The starting design was an 85-residue helical minibinder set against a VanZ family protein from Fusobacteriaceae.

Target sequence: MKRETTGKIILIIVFITAFWFSSKPANESAGQSGKVLVKMKLITKEDAALKTKKYLILSRSIRKAAHFSLYFTAGIGAFLATGSLKKSILIVFVMGGIDEFHQYFVPGRGAQFTDVLIDTLGGTAGAAAVKLAIGKKINK

Starting binder: SEEEKMKKFQKKYFIEAFEFLTDLIDIASDPDISDEDIVEILKEFLNFQLEMAKYFPKTPELKTLMEFLEKFLDILEDIEEELKN

Predicted complex (target, then binder):
Amino acid sequence: MKRETTGKIILIIVFITAFWFSSKPANESAGQSGKVLVKMKLITKEDAALKTKKYLILSRSIRKAAHFSLYFTAGIGAFLATGSLKKSILIVFVMGGIDEFHQYFVPGRGAQFTDVLIDTLGGTAGAAAVKLAIGKKINK
Amino acid sequence: SEEEKMKKFQKKYFIEAFEFLTDLIDIASDPDISDEDIVEILKEFLNFQLEMAKYFPKTPELKTLMEFLEKFLDILEDIEEELKN
């Protein structure tokens, strides 16, 4: 029960977080990524100001990585909540689909349904990791 | 205004999607959920998306999305038939 409740809380937090990030117009999301990249010293402030090719590629990459990481966490939550890899994949797929459909309505964002697959892969990896970790520590 | 309508729709979509997800999580916690139940849940999800799509201006992008969702439903119905046999 505590494991199940923890999993549900994780799923709810991830859903709200993903929905909030997806509600940002594309230019605001790119700006946030650029600030992170400058702080990490991966690009210069000049790169971000001039919107160089380096800025554009890295900004998109860090957003994809953040999104993948978020859905990896969702997969952890889904497996804690259900105890089933199959059910975890279903939950993550539904979450990714909801998020991608929402992006269709956000200015400057296009829906890319291949992103649902990437989200599902991220979540599957998270669920599988937890399943293996729990199986090794608890398995009798 | 269009901006206000979009924000009102986003709020409506968030509320209904949140309810669908929480219902899904509760059903998925049931140890007796079958493959047939999973297919039915996926069909309900796709129908939910198709219903929400009706409230937006008909663009080529929306038309492509709706066609994809309808094809996915057709595939799920075929799978459902095979699971019953």

The binder's first helix lay along a largely hydrophobic face of the target's helices, from H102 and F105 at one end to K8 and K87 at the other. Its second and third helices covered the neighbouring strip, including target F93, F101 and Y104. All structures and binding effects described here were computed, and experiments might show otherwise.

The model estimated that Y13F, in the binder's first helix, greatly diminished binding. Y13 had nestled among target F19, I98, F101 and H102 and hydrogen-bonded to the backbone of I98. The mutant could not be placed confidently on the target. Since phenylalanine lacks only the hydroxyl, that hydrogen bond was probably an important anchor.

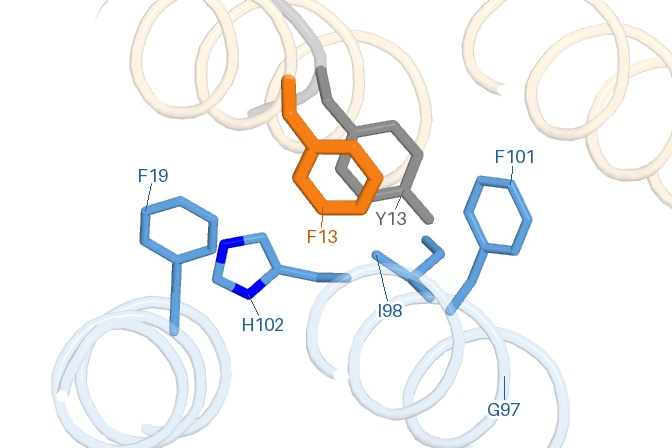
Y13F beside target F19, I98, F101 and H102, with the old side chain gray, the new one orange and target residues blue. Dashes in these pictures mark polar contacts in a single prediction; a bond that most other predictions lack is treated as absent in the text.

Y13K was predicted to fall far short of the best design so far, still the starting sequence. No reliable binding arrangement emerged. Lysine can donate hydrogen bonds, but a flexible, charged chain was presumably a poor substitute for a rigid ring among target F19, I98 and F101.

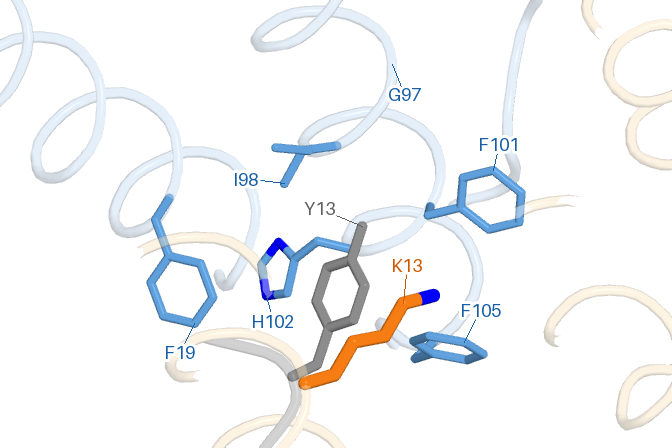
Y13K with target F19, I98, F101 and H102.

Predicted affinity after F14L, one position along, stood below that of the best design so far. F14 had rested against target F15 and F19, and with leucine the binding geometry became uncertain. This aromatic patch may have needed the broad face of a ring.

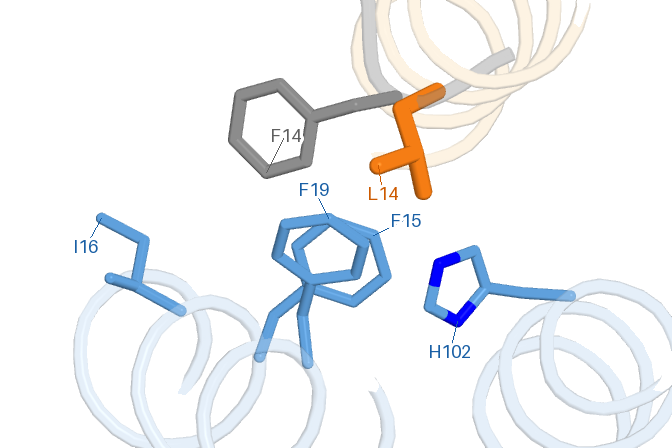
F14L with target F15 and F19.

Modelled engagement of the target waned with L62F, in the third helix. L62 had touched target Y104, whereas the mutant had no dependable placement. A bulkier ring may have been hard to accommodate, though no contacts were available to confirm this.

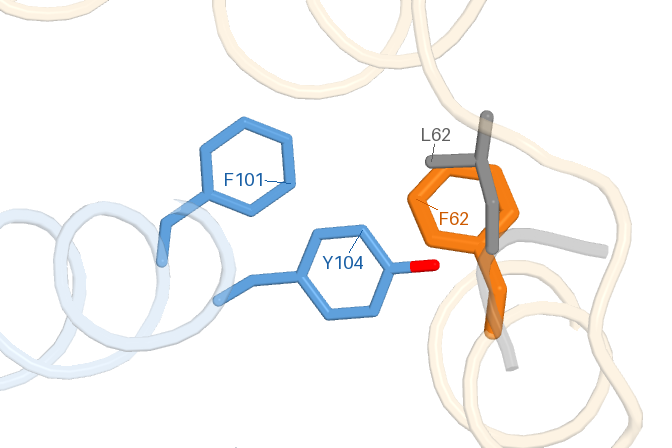
L62F with target F101 and Y104.

The neighbouring swap E61F gave a weaker predicted binder. Both glutamate and phenylalanine met target Y104, so the ring found no new partner, while binder L24 lost touch with target L90. The contacts did not explain how that distant change arose.

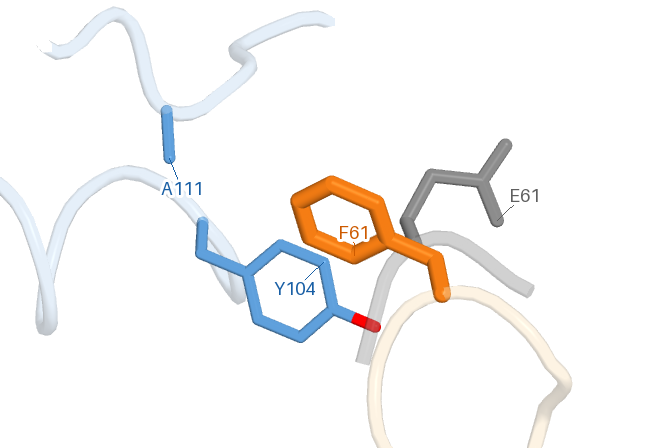
E61F with target Y104 and A111.

The model estimated that Q49R, in the second helix, left binding about the same, and it was not kept. Arginine stayed against target F101 and exchanged a hydrogen bond to the backbone of target G97 for a salt bridge with target E100. Binder F56 gained target F101, while binder L65 lost target F113. These gains and losses may have cancelled.

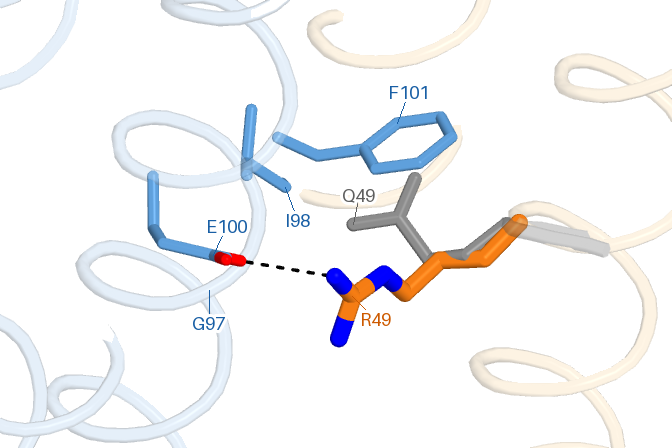
Q49R with target G97, E100 and F101.

F9H, early in the first helix, outperformed the best design so far in the prediction and replaced it. Histidine leaned on target F105, as phenylalanine had. Elsewhere, binder F56 reached target F101, binder M52 and A53 left it, and binder Q49 lost its hydrogen bond to target G97. A smaller, more polar ring may have suited this end of the interface, but the contacts gave no clear reason.

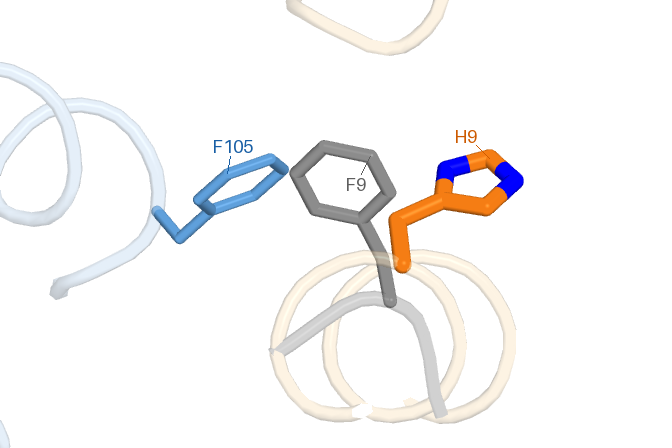
F9H with target F105.

Predicted affinity after L21F rose above that of the F9H design, and this swap was also carried forward. In the middle of the first helix, leucine had touched target F15 and M95. Phenylalanine kept both and extended to target L11 and I91, while binder F18 picked up target I16. The larger side chain seemed to fill this hydrophobic hollow more completely.

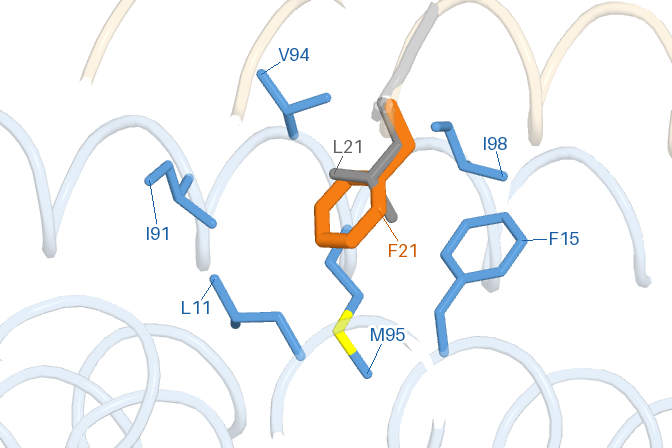
L21F with target L11, F15, I91 and M95.

Modelled engagement fell sharply with F20D. The ring had covered target V94, but aspartate made no lasting contact, and binder L65 lost target Y104. A short, charged side chain would pay to shed its water beside valine and receive no polar partner in return.

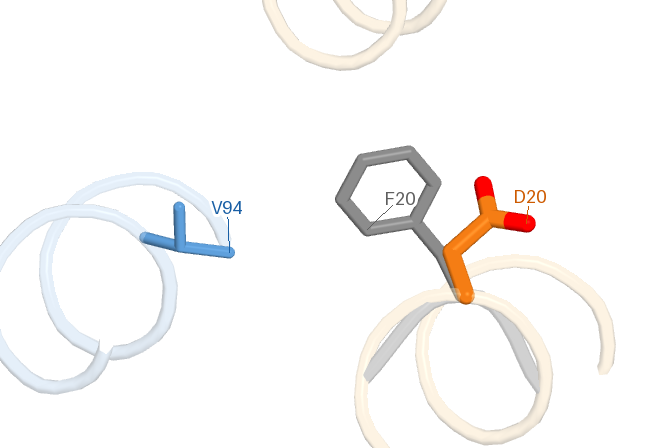
F20D with target V94.

F21P made a far weaker predicted binder, with no trustworthy bound structure. It removed the ring that had spanned target L11, F15, I91 and M95. Proline also lacks the backbone hydrogen needed within a helix, so it probably distorted the binder's main contact surface.

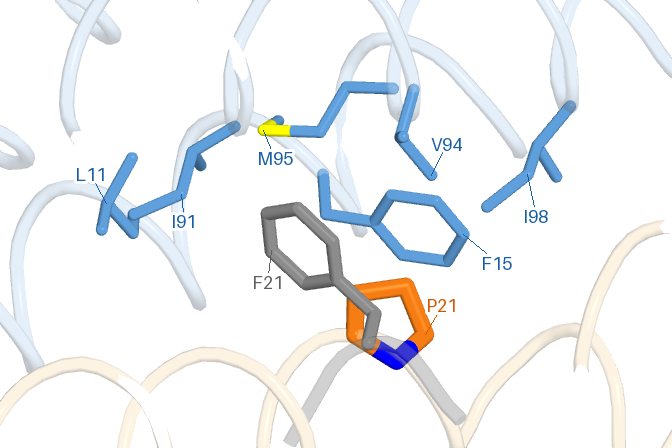
F21P with target L11, F15, I91 and M95.

The model estimated that Q49M made little difference to binding, and glutamine stayed. Both side chains lay against target F101. Together with the arginine mutant, this suggested that several long side chains could serve here, whatever their polarity.

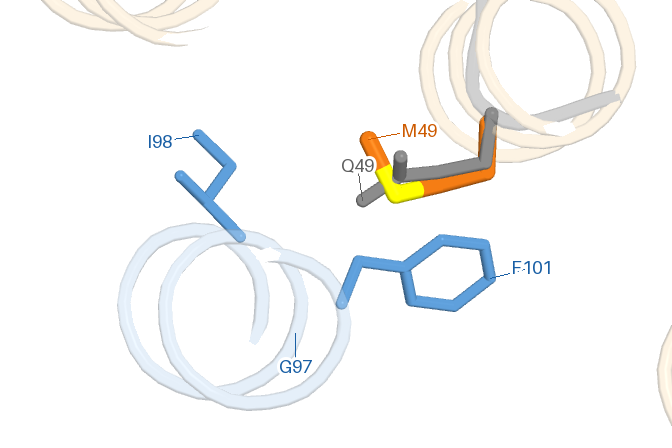
Q49M with target F101.

F21I roughly matched the best design so far in the prediction and was not adopted. Isoleucine held target F15 and M95, gave up L11 and I91, and reached V94, while binder F72 lost target F93. An aromatic ring was evidently not essential. As the similarly sized leucine had fared worse than phenylalanine, shape probably mattered alongside bulk.

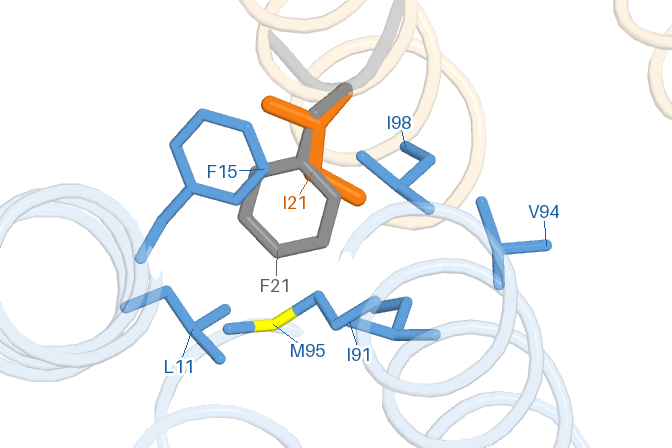
F21I with target L11, F15, I91, V94 and M95.

Predicted affinity after F45I stood far below that of the best design so far. From the second helix, F45 had spread across target F93, V94, G97 and I98, whereas isoleucine only grazed V94. Binder F20 and L24 lost target V94 and L90 respectively, and the salt bridge from binder D35 to target K86 disappeared. Glycine leaves a recess in a helix surface, and the ring had probably filled it and steadied the surrounding interface.

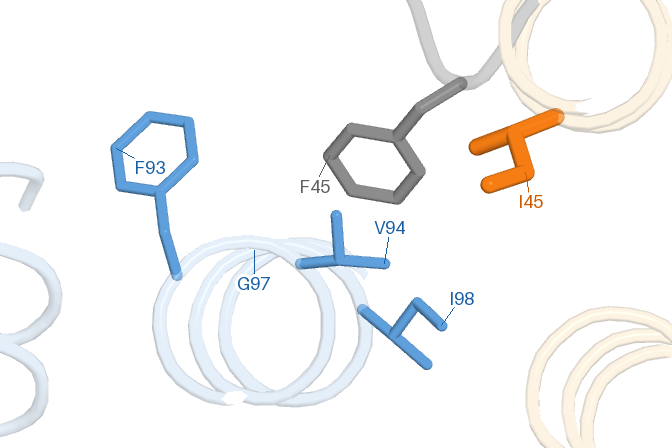
F45I with target F93, V94, G97 and I98.

Modelled engagement intensified with A28V, which joined F9H and L21F in the best design so far. Near the end of the first helix, valine preserved alanine's backbone hydrogen bond to target K87 and added side-chain contact with K87 and I91. This modest hydrophobic enlargement apparently outweighed the contacts lost between binder S29 and target E4, and between binder F72 and target F93.

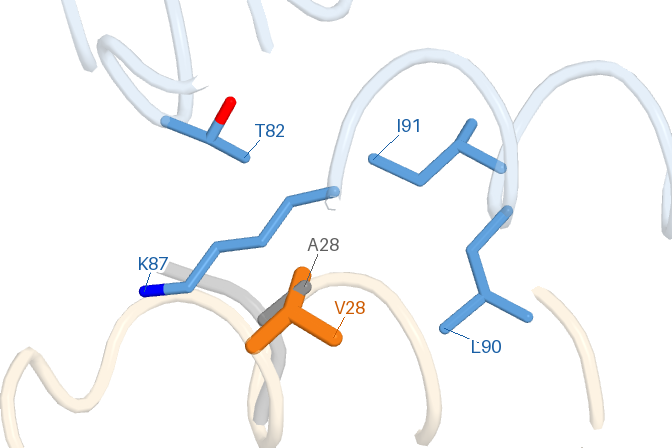
A28V with target K87 and I91.

As a variant of that design, Y13L was a much weaker predicted binder. Tyrosine had by then been lying against target F19, I98, H102 and F105, still hydrogen-bonded to the I98 backbone. Leucine left the complex without a convincing arrangement. Like phenylalanine and lysine, it presumably could not hold a hydrogen-bond donor in place while supplying a flat hydrophobic surface.

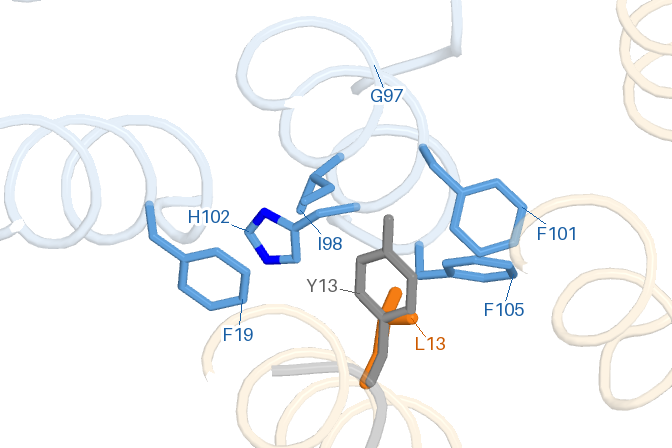
Y13L with target F19, I98, H102 and F105.

The model estimated that I25V left binding essentially unchanged, so isoleucine remained. Valine kept the first helix's contacts with target K8 and L11 and also touched target I91. Either branched hydrophobic side chain appeared adequate.

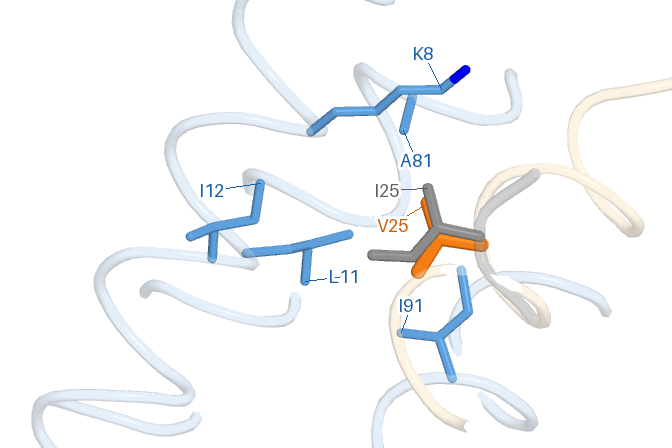
I25V with target K8, L11 and I91.

The reversion H9F was predicted to underperform the best design so far. Histidine had contacted target F105, but the restored phenylalanine had no stable partner. Binder M6 met F105, binder A53 returned to target F101, and binder Q49 regained its hydrogen bond to target G97. The preference for histidine thus held in both directions, although its cause remained unclear.

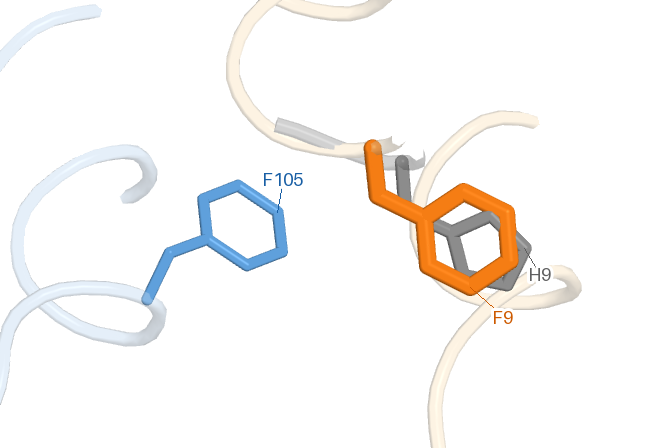
H9F with target F105.

Predicted affinity after I33F, in the loop following the first helix, stood about level with that of the best design so far, and the swap was dropped. Isoleucine had only brushed target K87. Phenylalanine settled against it, but binder D30 lost its backbone hydrogen bond to the same lysine, perhaps offsetting the gain.

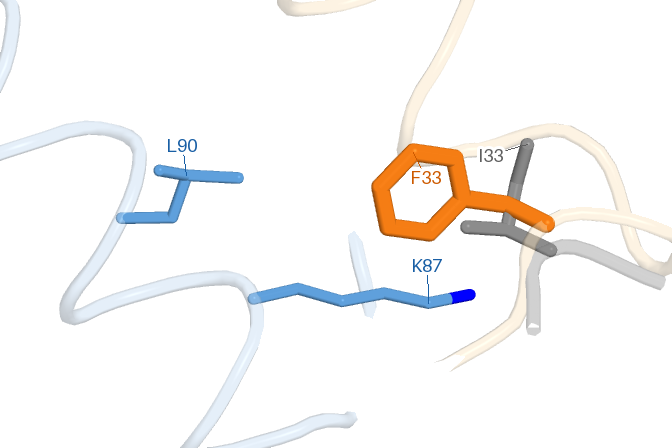
I33F with target K87 and L90.

The best design overall carried F9H, L21F and A28V. It was predicted to bind far better than the start, with a confidently modelled interface.

Final binder: SEEEKMKKHQKKYFIEAFEFFTDLIDIVSDPDISDEDIVEILKEFLNFQLEMAKYFPKTPELKTLMEFLEKFLDILEDIEEELKN

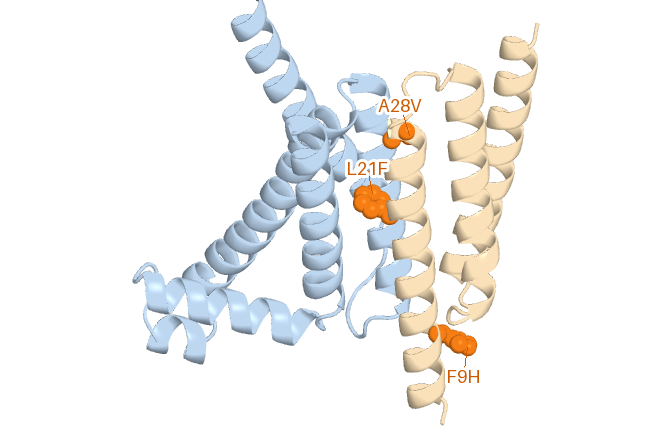
The whole final complex, with the target pale blue, the binder pale orange and the side chains that differ from the start as orange spheres.

For this target, the predictions favored a hydrophobic binder face with a precisely placed polar anchor: tyrosine at position 13, hydrogen-bonded to the backbone of target I98. They favored phenylalanine at binder position 14 against target F15 and F19, at 20 over target V94, and at 45 across target G97 and its neighbours. Binder position 21 did best with phenylalanine or isoleucine against target F15 and M95, position 28 with valine beside target K87 and I91, and position 9 with histidine near target F105. Binder positions 25, 33 and 49 tolerated the alternatives tried, without clear gain.

The predictions argued against replacing binder Y13, trading the rings at 14 or 45 for smaller aliphatic side chains, putting a negative charge at 20, or placing proline within the first helix. They also disfavored phenylalanine at binder positions 61 and 62 near target Y104, so added hydrophobic bulk appeared useful only where the target had a matching surface to receive it.